# Fitting an antibody Fv to a helix and strand of acylphosphatase

This site on a Beijerinckiaceae acylphosphatase mixes aliphatic side chains with arginines and acidic residues where a helix meets a sheet. The chemical problem is to cover the nonpolar surface without burying charges or backbone groups that lack partners.

Target sequence: MSERALHVRVTGRVQGVNYRNFTVTAARGLAVEGWVRNCEDGSVEAALRGPGQALSDLIGIMRKGPPQGQVDDLEVRSADHGAAAEPPRDAYVF

Starting Fv: VH: EVQLVQSGAEVKKPGSSVKVSCKASGYTFTDSNMHWVRQAPGQGLEWIGYIDPENGNTKYAQKFQGRVTLTSDKSTSTAYMELSSLRSEDTAVYYCARALKYPGAFDVWGQGTTVTVSS VL: DIQMTQSPSSLSASVGDRVTITCRASEHIVGALSWYQQKPGKVPKLLIYNTIFEQEGVPSRFSGSGSGTDFTLTISSLQPEDVATYYCQHSYNGRWTFGQGTRLEIK

The two are predicted to dock like this:
Amino acid sequence: MSERALHVRVTGRVQGVNYRNFTVTAARGLAVEGWVRNCEDGSVEAALRGPGQALSDLIGIMRKGPPQGQVDDLEVRSADHGAAAEPPRDAYVF
Amino acid sequence: EVQLVQSGAEVKKPGSSVKVSCKASGYTFTDSNMHWVRQAPGQGLEWIGYIDPENGNTKYAQKFQGRVTLTSDKSTSTAYMELSSLRSEDTAVYYCARALKYPGAFDVWGQGTTVTVSS
Amino acid sequence: DIQMTQSPSSLSASVGDRVTITCRASEHIVGALSWYQQKPGKVPKLLIYNTIFEQEGVPSRFSGSGSGTDFTLTISSLQPEDVATYYCQHSYNGRWTFGQGTRLEIK
């Protein structure tokens, strides 16, 4: 199997703690493509595309999060393959 | 082929200790944590702890803290579990298992080592 | 420690049935959930890791889902070789905990 596409939503103390840059750095280190953004409800969401193992590793890193943050929940679902290629205007892209 | 090969069955008396070995092959030993899991007869799986063979760091389940010691030898690619002050309820099959890189699910298991504790 | 409770403890189903096994955490957790299959007399085998990812070589009829406290393993069309005990396992941030197991039999 070549690639998967996923949608991730993260809740907790995840905005204002460098979470988006943390995610970008990890994703680029794993050659995962996609984007991450802050949502108005205080959560963070991401759309990811890449090989299954790289995606699994990135999700594990995102569950830990940056040292200043606290992840309370991370939901992962399969997503349309094109979602990672169509970032919202306010997203950090990788 | 990734393999974990464990030492043979042990019969022990209460109060004694047992040391089980787990020799790894087919991958870089220091790249993955080694976990230990046991299964008493007719019972489920119970996590014991892990060792990071790169630096020797360990973590133990609270139930086993103070009775278990995990070690490893990089030069022989072998992990060891020593369990002391054995009781009859320690009778079980003991497995070593390799963890996937973060998060640590157990993708390769040893064949198991039966430890029987009886008076 | 976090407790993982599986439901049901055992079940019997017919070949071709859709089977659902659930795993509930004692508290809301952030964690990867894995599922293992242990056939009688065999060592455990990883089926699902990180909640939704199928291990290499696992038949496509197996799938995982869930978050928070509730996680599910689904077998879309039960096969005779699926007779086994299934365990969930939480693995996150220094904690590794197995559920008590679900024994699956064929009618």
């Amino acid at each position: 199997m070549s690639e998967r596409a996923l949608h991730v939503r993260v809740t907790g103390r995840v905005q204002g703690v460098n979470y988006r840059n943390f995610t970008v750095t990890a994703a680029r280190g794993l050659a995962v493509e996609g984007w991450v953004r802050n949502c108005e409800d205080g959560s963070v969401e991401a759309a990811l595309r890449g090989p299954g193992q790289a995606l699994s590793d990135l999700i594990g890193i995102m569950r830990k999060g940056p040292p200043q943050g606290q992840v309370d929940d991370l939901e992962v679902r399969s997503a349309d393959h094109g979602a990672a290629a169509e970032p919202p205007r306010d997203a950090y892209v990788f | 082929e990734v393999q974990l090969v464990q030492s043979g069955a042990e019969v022990k008396k209460p109060g004694s200790s047992v040391k089980v070995s787990c020799k790894a092959s087919g991958y870089t030993f220091t790249d993955s944590n080694m976990h230990w899991v046991r299964q008493a007869p007719g019972q489920g799986l119970e996590w014991i702890g892990y060792i990071d063979p790169e630096n020797g760091n360990t973590k133990y389940a609270q139930k086993f803290q103070g009775r278990v010691t995990l070690t490893s030898d990089k030069s022989t690619s072998t992990a060891y579990m020593e369990l002391s002050s054995l009781r009859s309820e320690d009778t079980a099959v003991y497995y070593c298992a390799r963890a996937l890189k973060y998060p640590g699910a157990f993708d390769v298991w040893g064949q198991g080592t039966t430890v029987t504790v009886s008076s | 420690d976090i407790q993982m409770t599986q439901s049901p403890s055992s079940l019997s189903a017919s070949v071709g049935d859709r089977v659902t096994i659930t795993c509930r955490a004692s508290e809301h957790i952030v964690g990867a959930l894995s599922w293992y299959q242990q056939k009688p007399g065999k060592v455990p085998k990883l089926l699902i890791y990180n909640t939704i990812f199928e291990q290499e070589g696992v038949p496509s009829r197996f799938s995982g889902s869930g978050s928070g406290t509730d996680f599910t393993l689904t077998i879309s069309s039960l096969q005779p070789e699926d007779v086994a005990t299934y365990y969930c396992q939480h693995s996150y941030n220094g904690r590794w905990t197995f559920g008590q197991g679900t024994r699956l039999e064929i009618k």

All structures and binding effects here were computed, not measured. H: and L: mark the binder's heavy and light chains, and target residues have no prefix. Numbering is sequential along each chain.

## 1. L:Y49->S/L:T51->S

Framework residue L:Y49 rested against S56, and L:T51 in CDR-L2 grazed R63. The double-serine variant was a drop, predicted to bind far worse than the start. No reliable pose emerged, leaving the cause open.

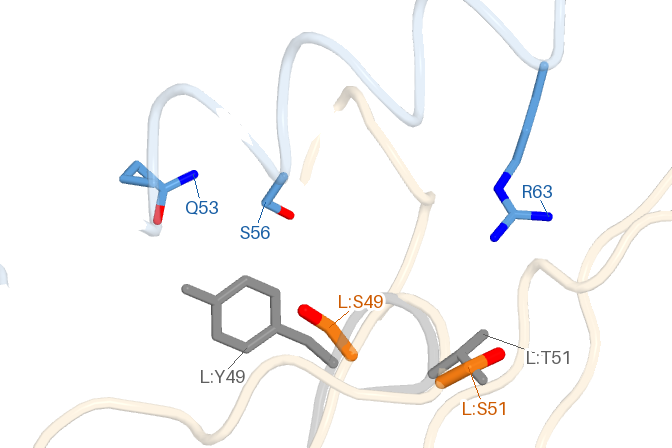
L:Y49->S/L:T51->S near Q53, S56 and R63, with old side chains gray, new ones orange and target residues blue. Throughout, dashed lines are the polar contacts of just the one model drawn; the text goes by what most predictions agree on, which may be fewer bonds.

## 2. L:G31->P/L:Y92->W

L:G31 in CDR-L1 brushed R63, while L:Y92 in CDR-L3 lay against it. Predicted affinity class for this pair: compromised. The new contacts were uncertain, but proline may have restricted the CDR-L1 backbone.

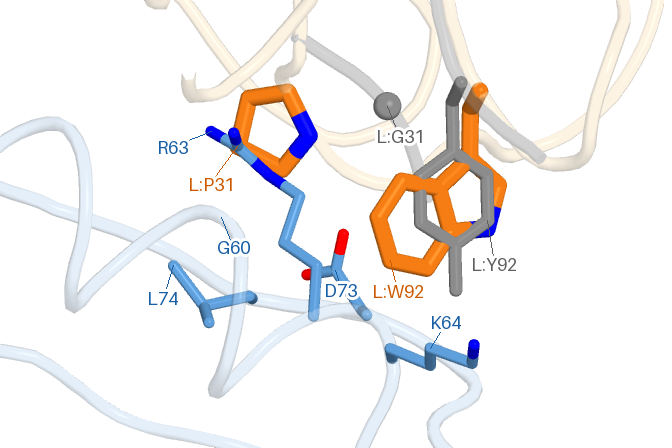
L:G31->P/L:Y92->W laid onto the earlier pose, near R63, D73 and L74.

## 3. L:H28->R/L:A32->Q/L:N50->S

In CDR-L1, L:H28 hydrogen-bonded to the D72 backbone and touched D73, while L:A32 grazed R63. L:N50 in CDR-L2 hydrogen-bonded to S56 and R63. As for this triple, the binder ended up binding far worse in the prediction. It had no dependable placement; serine may have been too short to preserve the asparagine's bonds.

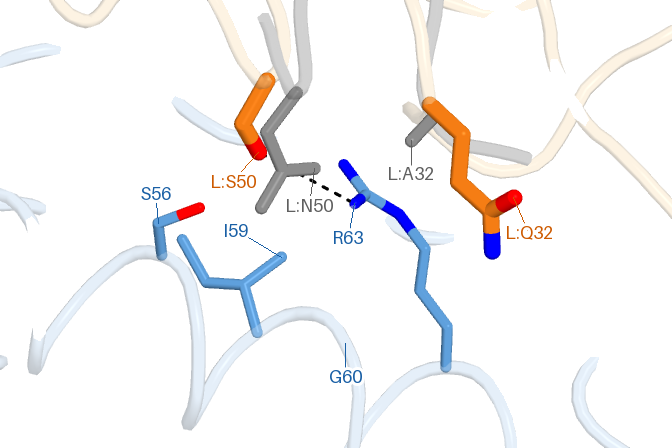
L:N50->S/L:A32->Q near S56, I59 and R63.

## 4. H:K101->L/L:I52->V

H:K101 in CDR-H3 had no lasting target contact, and L:I52 in CDR-L2 leaned on V76. What the pair did, basically, was sharply reduce predicted binding. Without a trustworthy pose, lost packing could not be distinguished from a disturbed heavy-chain loop.

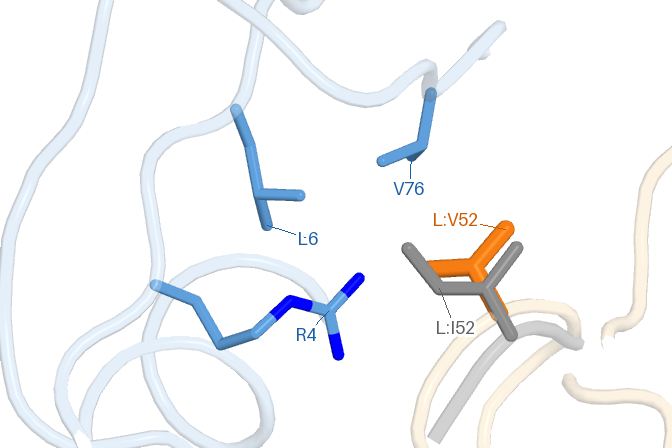
L:I52->V near R4, L6 and V76.

## 5. H:Y102->E/L:N50->L

H:Y102 in CDR-H3 covered G60 and I61 on the helix, and L:N50 bonded to S56 and R63. This variant was a drop, with far worse computed binding. Its pose was unresolved. Losing the ring, the amide's hydrogen bonds or both probably hurt.

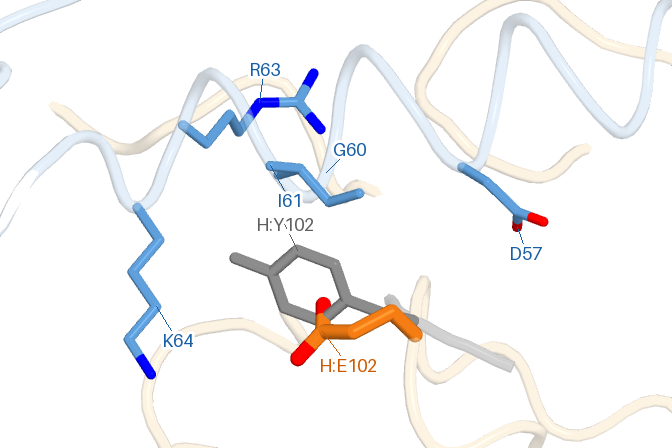
H:Y102->E laid onto the earlier pose, near D57, G60 and I61.

## 6. H:Y102->G/L:V30->S/L:Y92->R

H:Y102 lay on the helix, L:V30 in CDR-L1 touched R63 and V71 through D73, and L:Y92 met R63. Predicted affinity class for the triple: severely compromised. No contacts could be trusted, but removing two aromatic rings and placing positive charge near R63 were plausible costs.

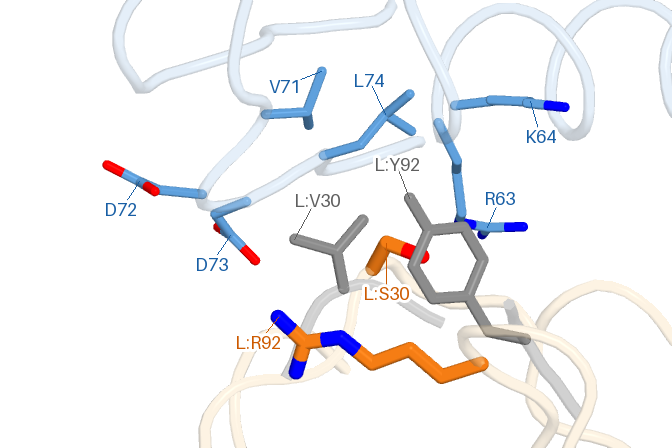
L:V30->S/L:Y92->R laid onto the earlier pose, near R63 and D73.

## 7. L:G31->F/L:N50->K

L:G31 only skimmed R63, whereas L:N50 bonded to it and to S56. As for these mutations, the binder ended up with far worse modelled binding. Its placement was uncertain. Phenylalanine may have crowded the strand, and lysine may have repelled R63.

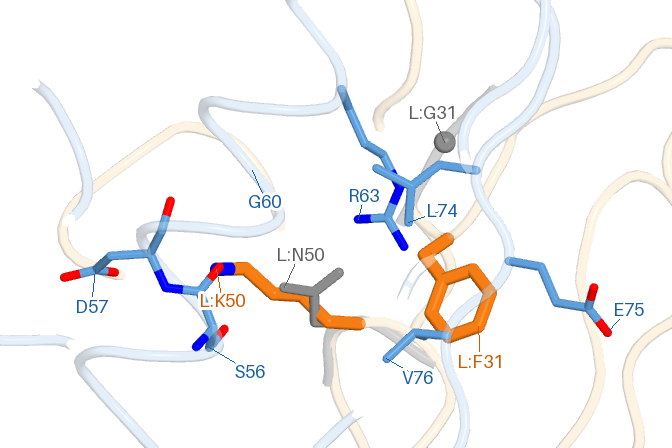
L:N50->K/L:G31->F laid onto the earlier pose, near S56, R63 and L74.

## 8. L:Y49->T/L:F53->L/L:Y92->W

L:Y49 touched S56 and L:Y92 touched R63, while L:F53 in CDR-L2 sat among L6, G52, L55, S56 and I59. What this combination did was greatly boost predicted binding, and it became the running best.

L:T49 now grazed S56, L:L53 met R4, L6 and S56, and L:W92 lay against R63. L:N50 lost its bond to the S56 backbone. Smaller side chains may have eased the fit to the helix, and indole offers arginine a broader face, but no mutation was isolated. The tryptophan's presence here made proline the likelier problem in variant 2.

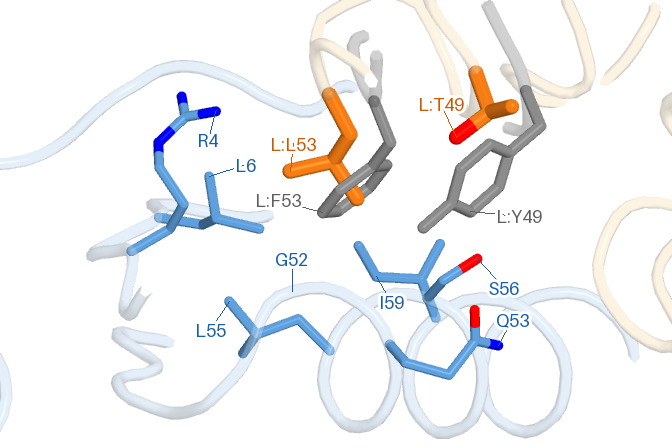
L:F53->L/L:Y49->T near R4, L6, L55 and S56.

## 9. H:P103->G/L:A32->T

H:P103 in CDR-H3 brushed S56 and R63, and L:A32 now sat against R63. This variant was a drop, expected to bind far worse. No convincing pose remained; a loosened loop or crowding beside R63 could have been responsible.

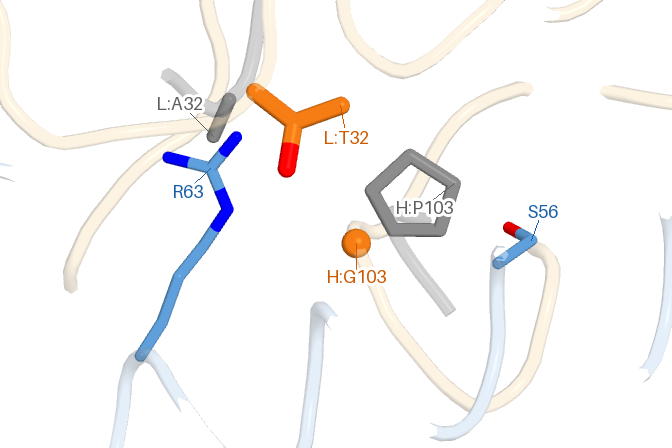
L:A32->T/H:P103->G near S56 and R63.

## 10. L:H28->N/L:Q55->R

L:H28 now only grazed D72 and D73, and L:Q55 in CDR-L2 had no persistent partner. Predicted affinity class for the pair: essentially unaltered, so neither was kept. L:N28 touched D73, L:R55 hydrogen-bonded to Q53, and L:L53 reached L55. These added contacts did not explain the flat result.

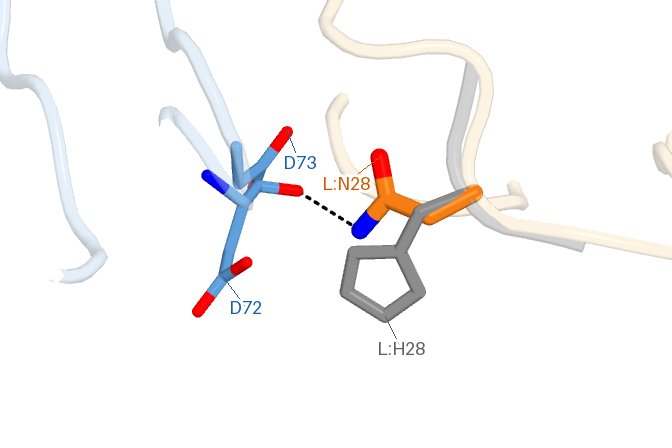
L:H28->N near D72 and D73.

## 11. H:P103->S/L:V30->S

H:P103 skimmed S56 and R63. L:V30 touched R63, D73 and L74, its backbone bonding to R63. As for the two serines, the binder ended up binding better in the prediction, and both were carried forward.

L:S30 kept the R63 bond, added one from its backbone to D73, and bonded to the L74 backbone. H:S103 only brushed S56. Elsewhere, hydrogen bonds formed from L:T49 to S56 and L:I52 to R4, while those from H:Y102 to S56 and L:G68 to D73 disappeared. A small hydroxyl probably suited the strand, though either serine could have contributed. Variant 6 had likely suffered from its other mutations.

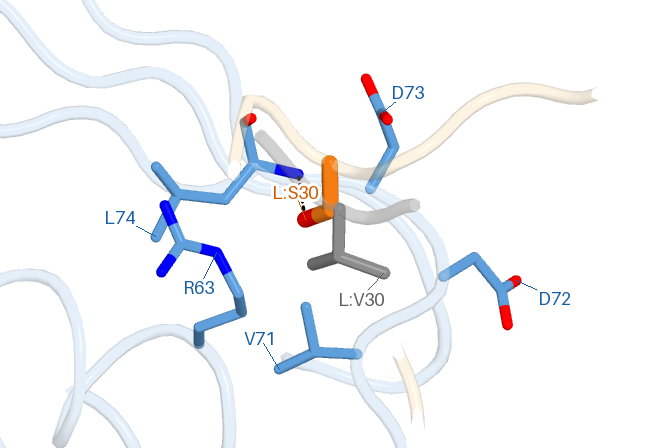
L:V30->S near R63, D73 and L74.

## 12. L:A32->V/L:L53->D

L:A32 abutted R63, and L:L53 nestled among R4, L6, L55 and S56. What the pair did was cut computed binding steeply. There was no reliable pose. Burying a carboxylate among leucines was probably costly, and valine may have crowded R63.

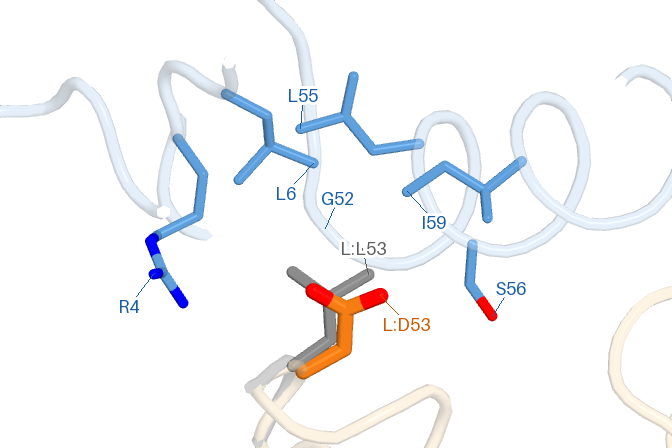
L:L53->D laid onto the earlier pose, near R4, L6 and L55.

## 13. H:S103->T/L:G31->W/L:W92->D

H:S103 grazed S56, L:G31 brushed R63 and L74, and L:W92 covered R63. The triple variant was a drop, predicted to bind far worse. Contacts were unresolved, but excess bulk in CDR-L1 and loss of the ring beside R63 were possible causes.

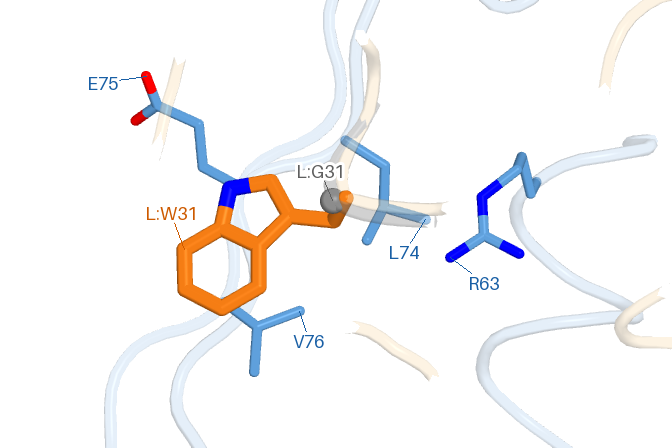
L:G31->W near R63, L74 and V76.

## 14. L:G31->A/L:G94->D

L:G31 lightly touched R63 and L74, while L:G94 in CDR-L3 made no consistent contact. Predicted affinity class for the pair: improved, giving a new running best.

L:A31 formed a backbone-to-backbone hydrogen bond with L74. L:H28 and L:S30 gained bonds to D73, although L:S67 lost contact with E75. Alanine may have steadied the loop against the strand. L:D94 still had no regular partner, but an indirect contribution remained possible.

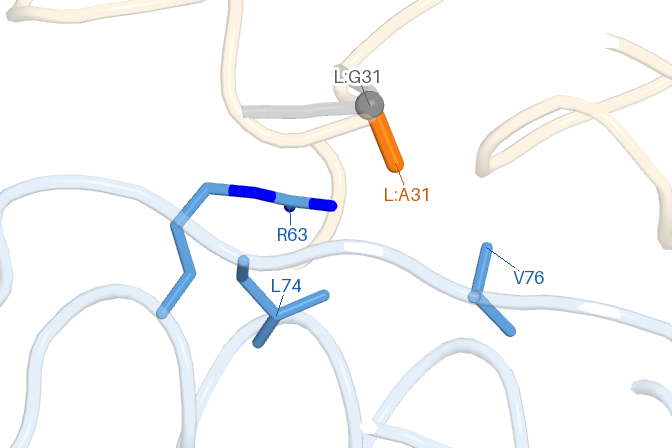
L:G31->A near R63, L74 and V76.

## 15. H:Y102->W/L:S30->D

H:Y102 covered D57, G60 and I61, and L:S30 bonded to R63, D73 and L74. As for this pair, the binder ended up with far weaker predicted binding. Tryptophan kept the helix contacts, but L:D30 brought negative charge beside D73 and lost the bonds to the strand. L:H28 and L:G68 also lost bonds there, suggesting that repulsion disrupted the network.

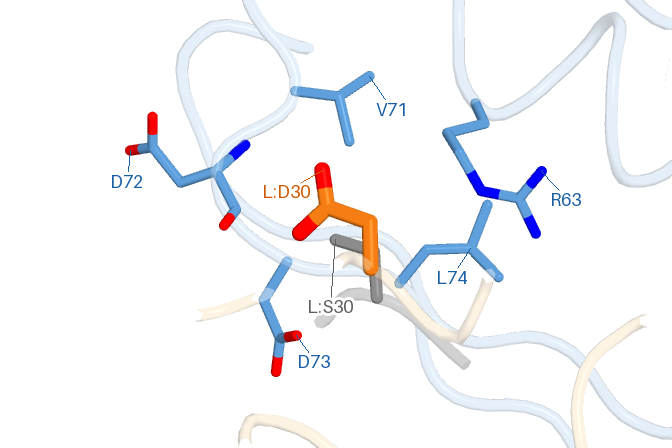
L:S30->D near R63, D73 and L74.

## 16. H:Y102->R/L:L53->N/L:W92->E

H:Y102 lay along the helix, L:L53 covered the patch around L6 and L55, and L:W92 flanked R63. What these mutations did was greatly reduce modelled binding. No dependable pose emerged, plausibly because three packing side chains became polar or charged together.

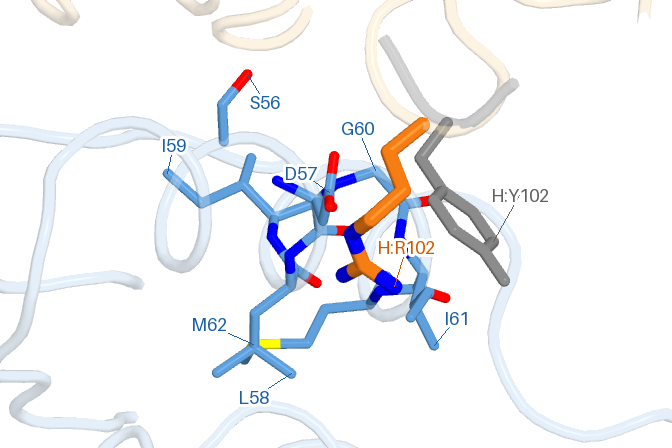
H:Y102->R laid onto the earlier pose, near D57, G60 and I61.

## 17. H:Y102->R/L:A31->V

H:Y102 touched D57, G60 and I61, while L:A31 paired with the L74 backbone. This variant was a drop, with far worse expected binding. H:R102 lost G60, and L:V31 pressed against R63, L74 and V76 without the backbone bond. L:S30 lost its backbone bonds to R63 and D73, suggesting that valine displaced the loop, though arginine may also have hurt.

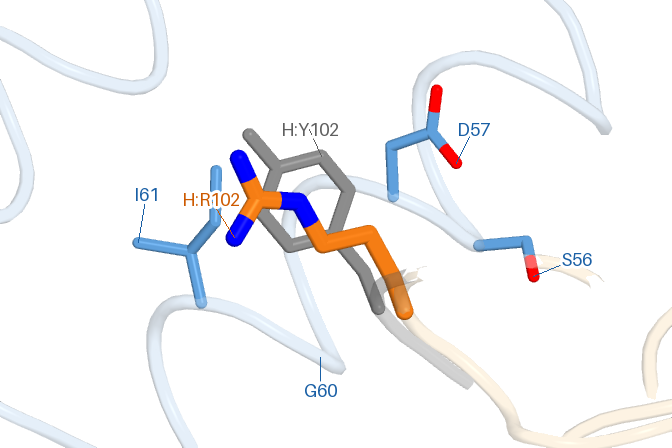
H:Y102->R near D57, G60 and I61.

## 18. H:S103->I/L:A32->T/L:L53->I

H:S103 skimmed S56, L:A32 touched R63, and L:L53 met R4, L6, L55 and S56. Predicted affinity class for the triple: severely compromised. H:I103 rested on S56, L:T32 retained R63, and L:I53 traded R4 for G52. L:S30 lost its packing against R63 and D73 and a bond to D73, so the beta-branched side chains may have shifted CDR-L1.

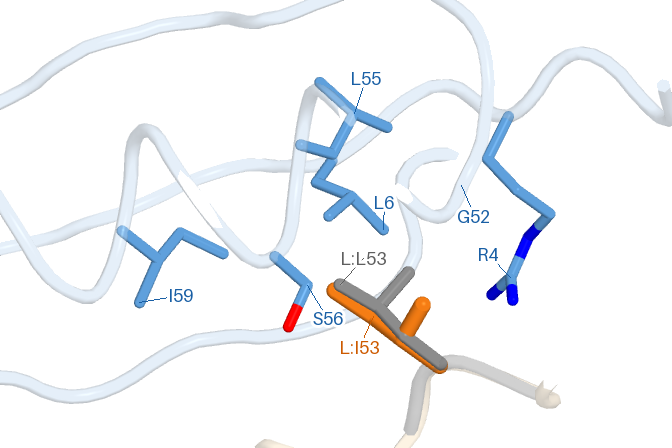
L:L53->I near R4, L6, G52 and L55.

## The final design and what the target wants

Variant 14 was the overall best, predicted to bind far better than the start, with a confidently modelled interface. It carried H:P103->S/L:V30->S/L:G31->A/L:Y49->T/L:F53->L/L:Y92->W/L:G94->D.

Final Fv: VH: EVQLVQSGAEVKKPGSSVKVSCKASGYTFTDSNMHWVRQAPGQGLEWIGYIDPENGNTKYAQKFQGRVTLTSDKSTSTAYMELSSLRSEDTAVYYCARALKYSGAFDVWGQGTTVTVSS VL: DIQMTQSPSSLSASVGDRVTITCRASEHISAALSWYQQKPGKVPKLLITNTILEQEGVPSRFSGSGSGTDFTLTISSLQPEDVATYYCQHSWNDRWTFGQGTRLEIK

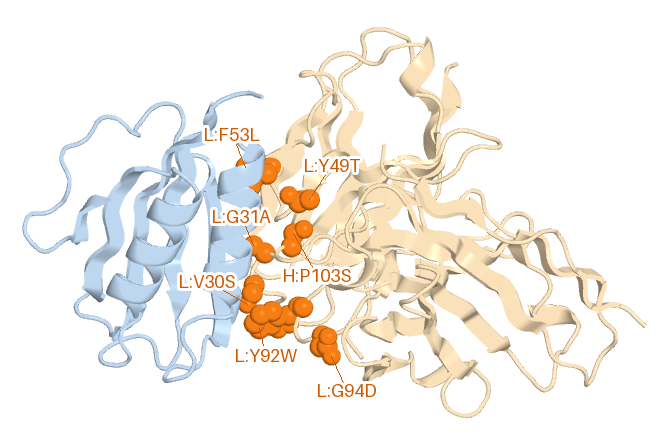
The final complex, with the target pale blue, the binder pale orange and side chains differing from the start as orange spheres.

Mutations always came in groups, so individual preferences are inferences. Along D73 and L74, the predictions favored a compact, hydrogen-bonding CDR-L1, with serine at L:30 and alanine at L:31. Around R63, they favored alanine at L:32, an aromatic ring at L:92, and a neutral amide at L:50 that also reached S56. Aliphatic L:I52 and L:L53 covered the patch around L6, beside a salt bridge from L:E54 to R4. On the helix, H:Y102 supplied a flat ring and L:T49 a small hydroxyl.

The predictions disfavored variants with acid at L:30, proline or anything larger than alanine at L:31, added bulk at L:32, polar residues at L:53, charge at L:92 or H:102, or any tested replacement of L:N50.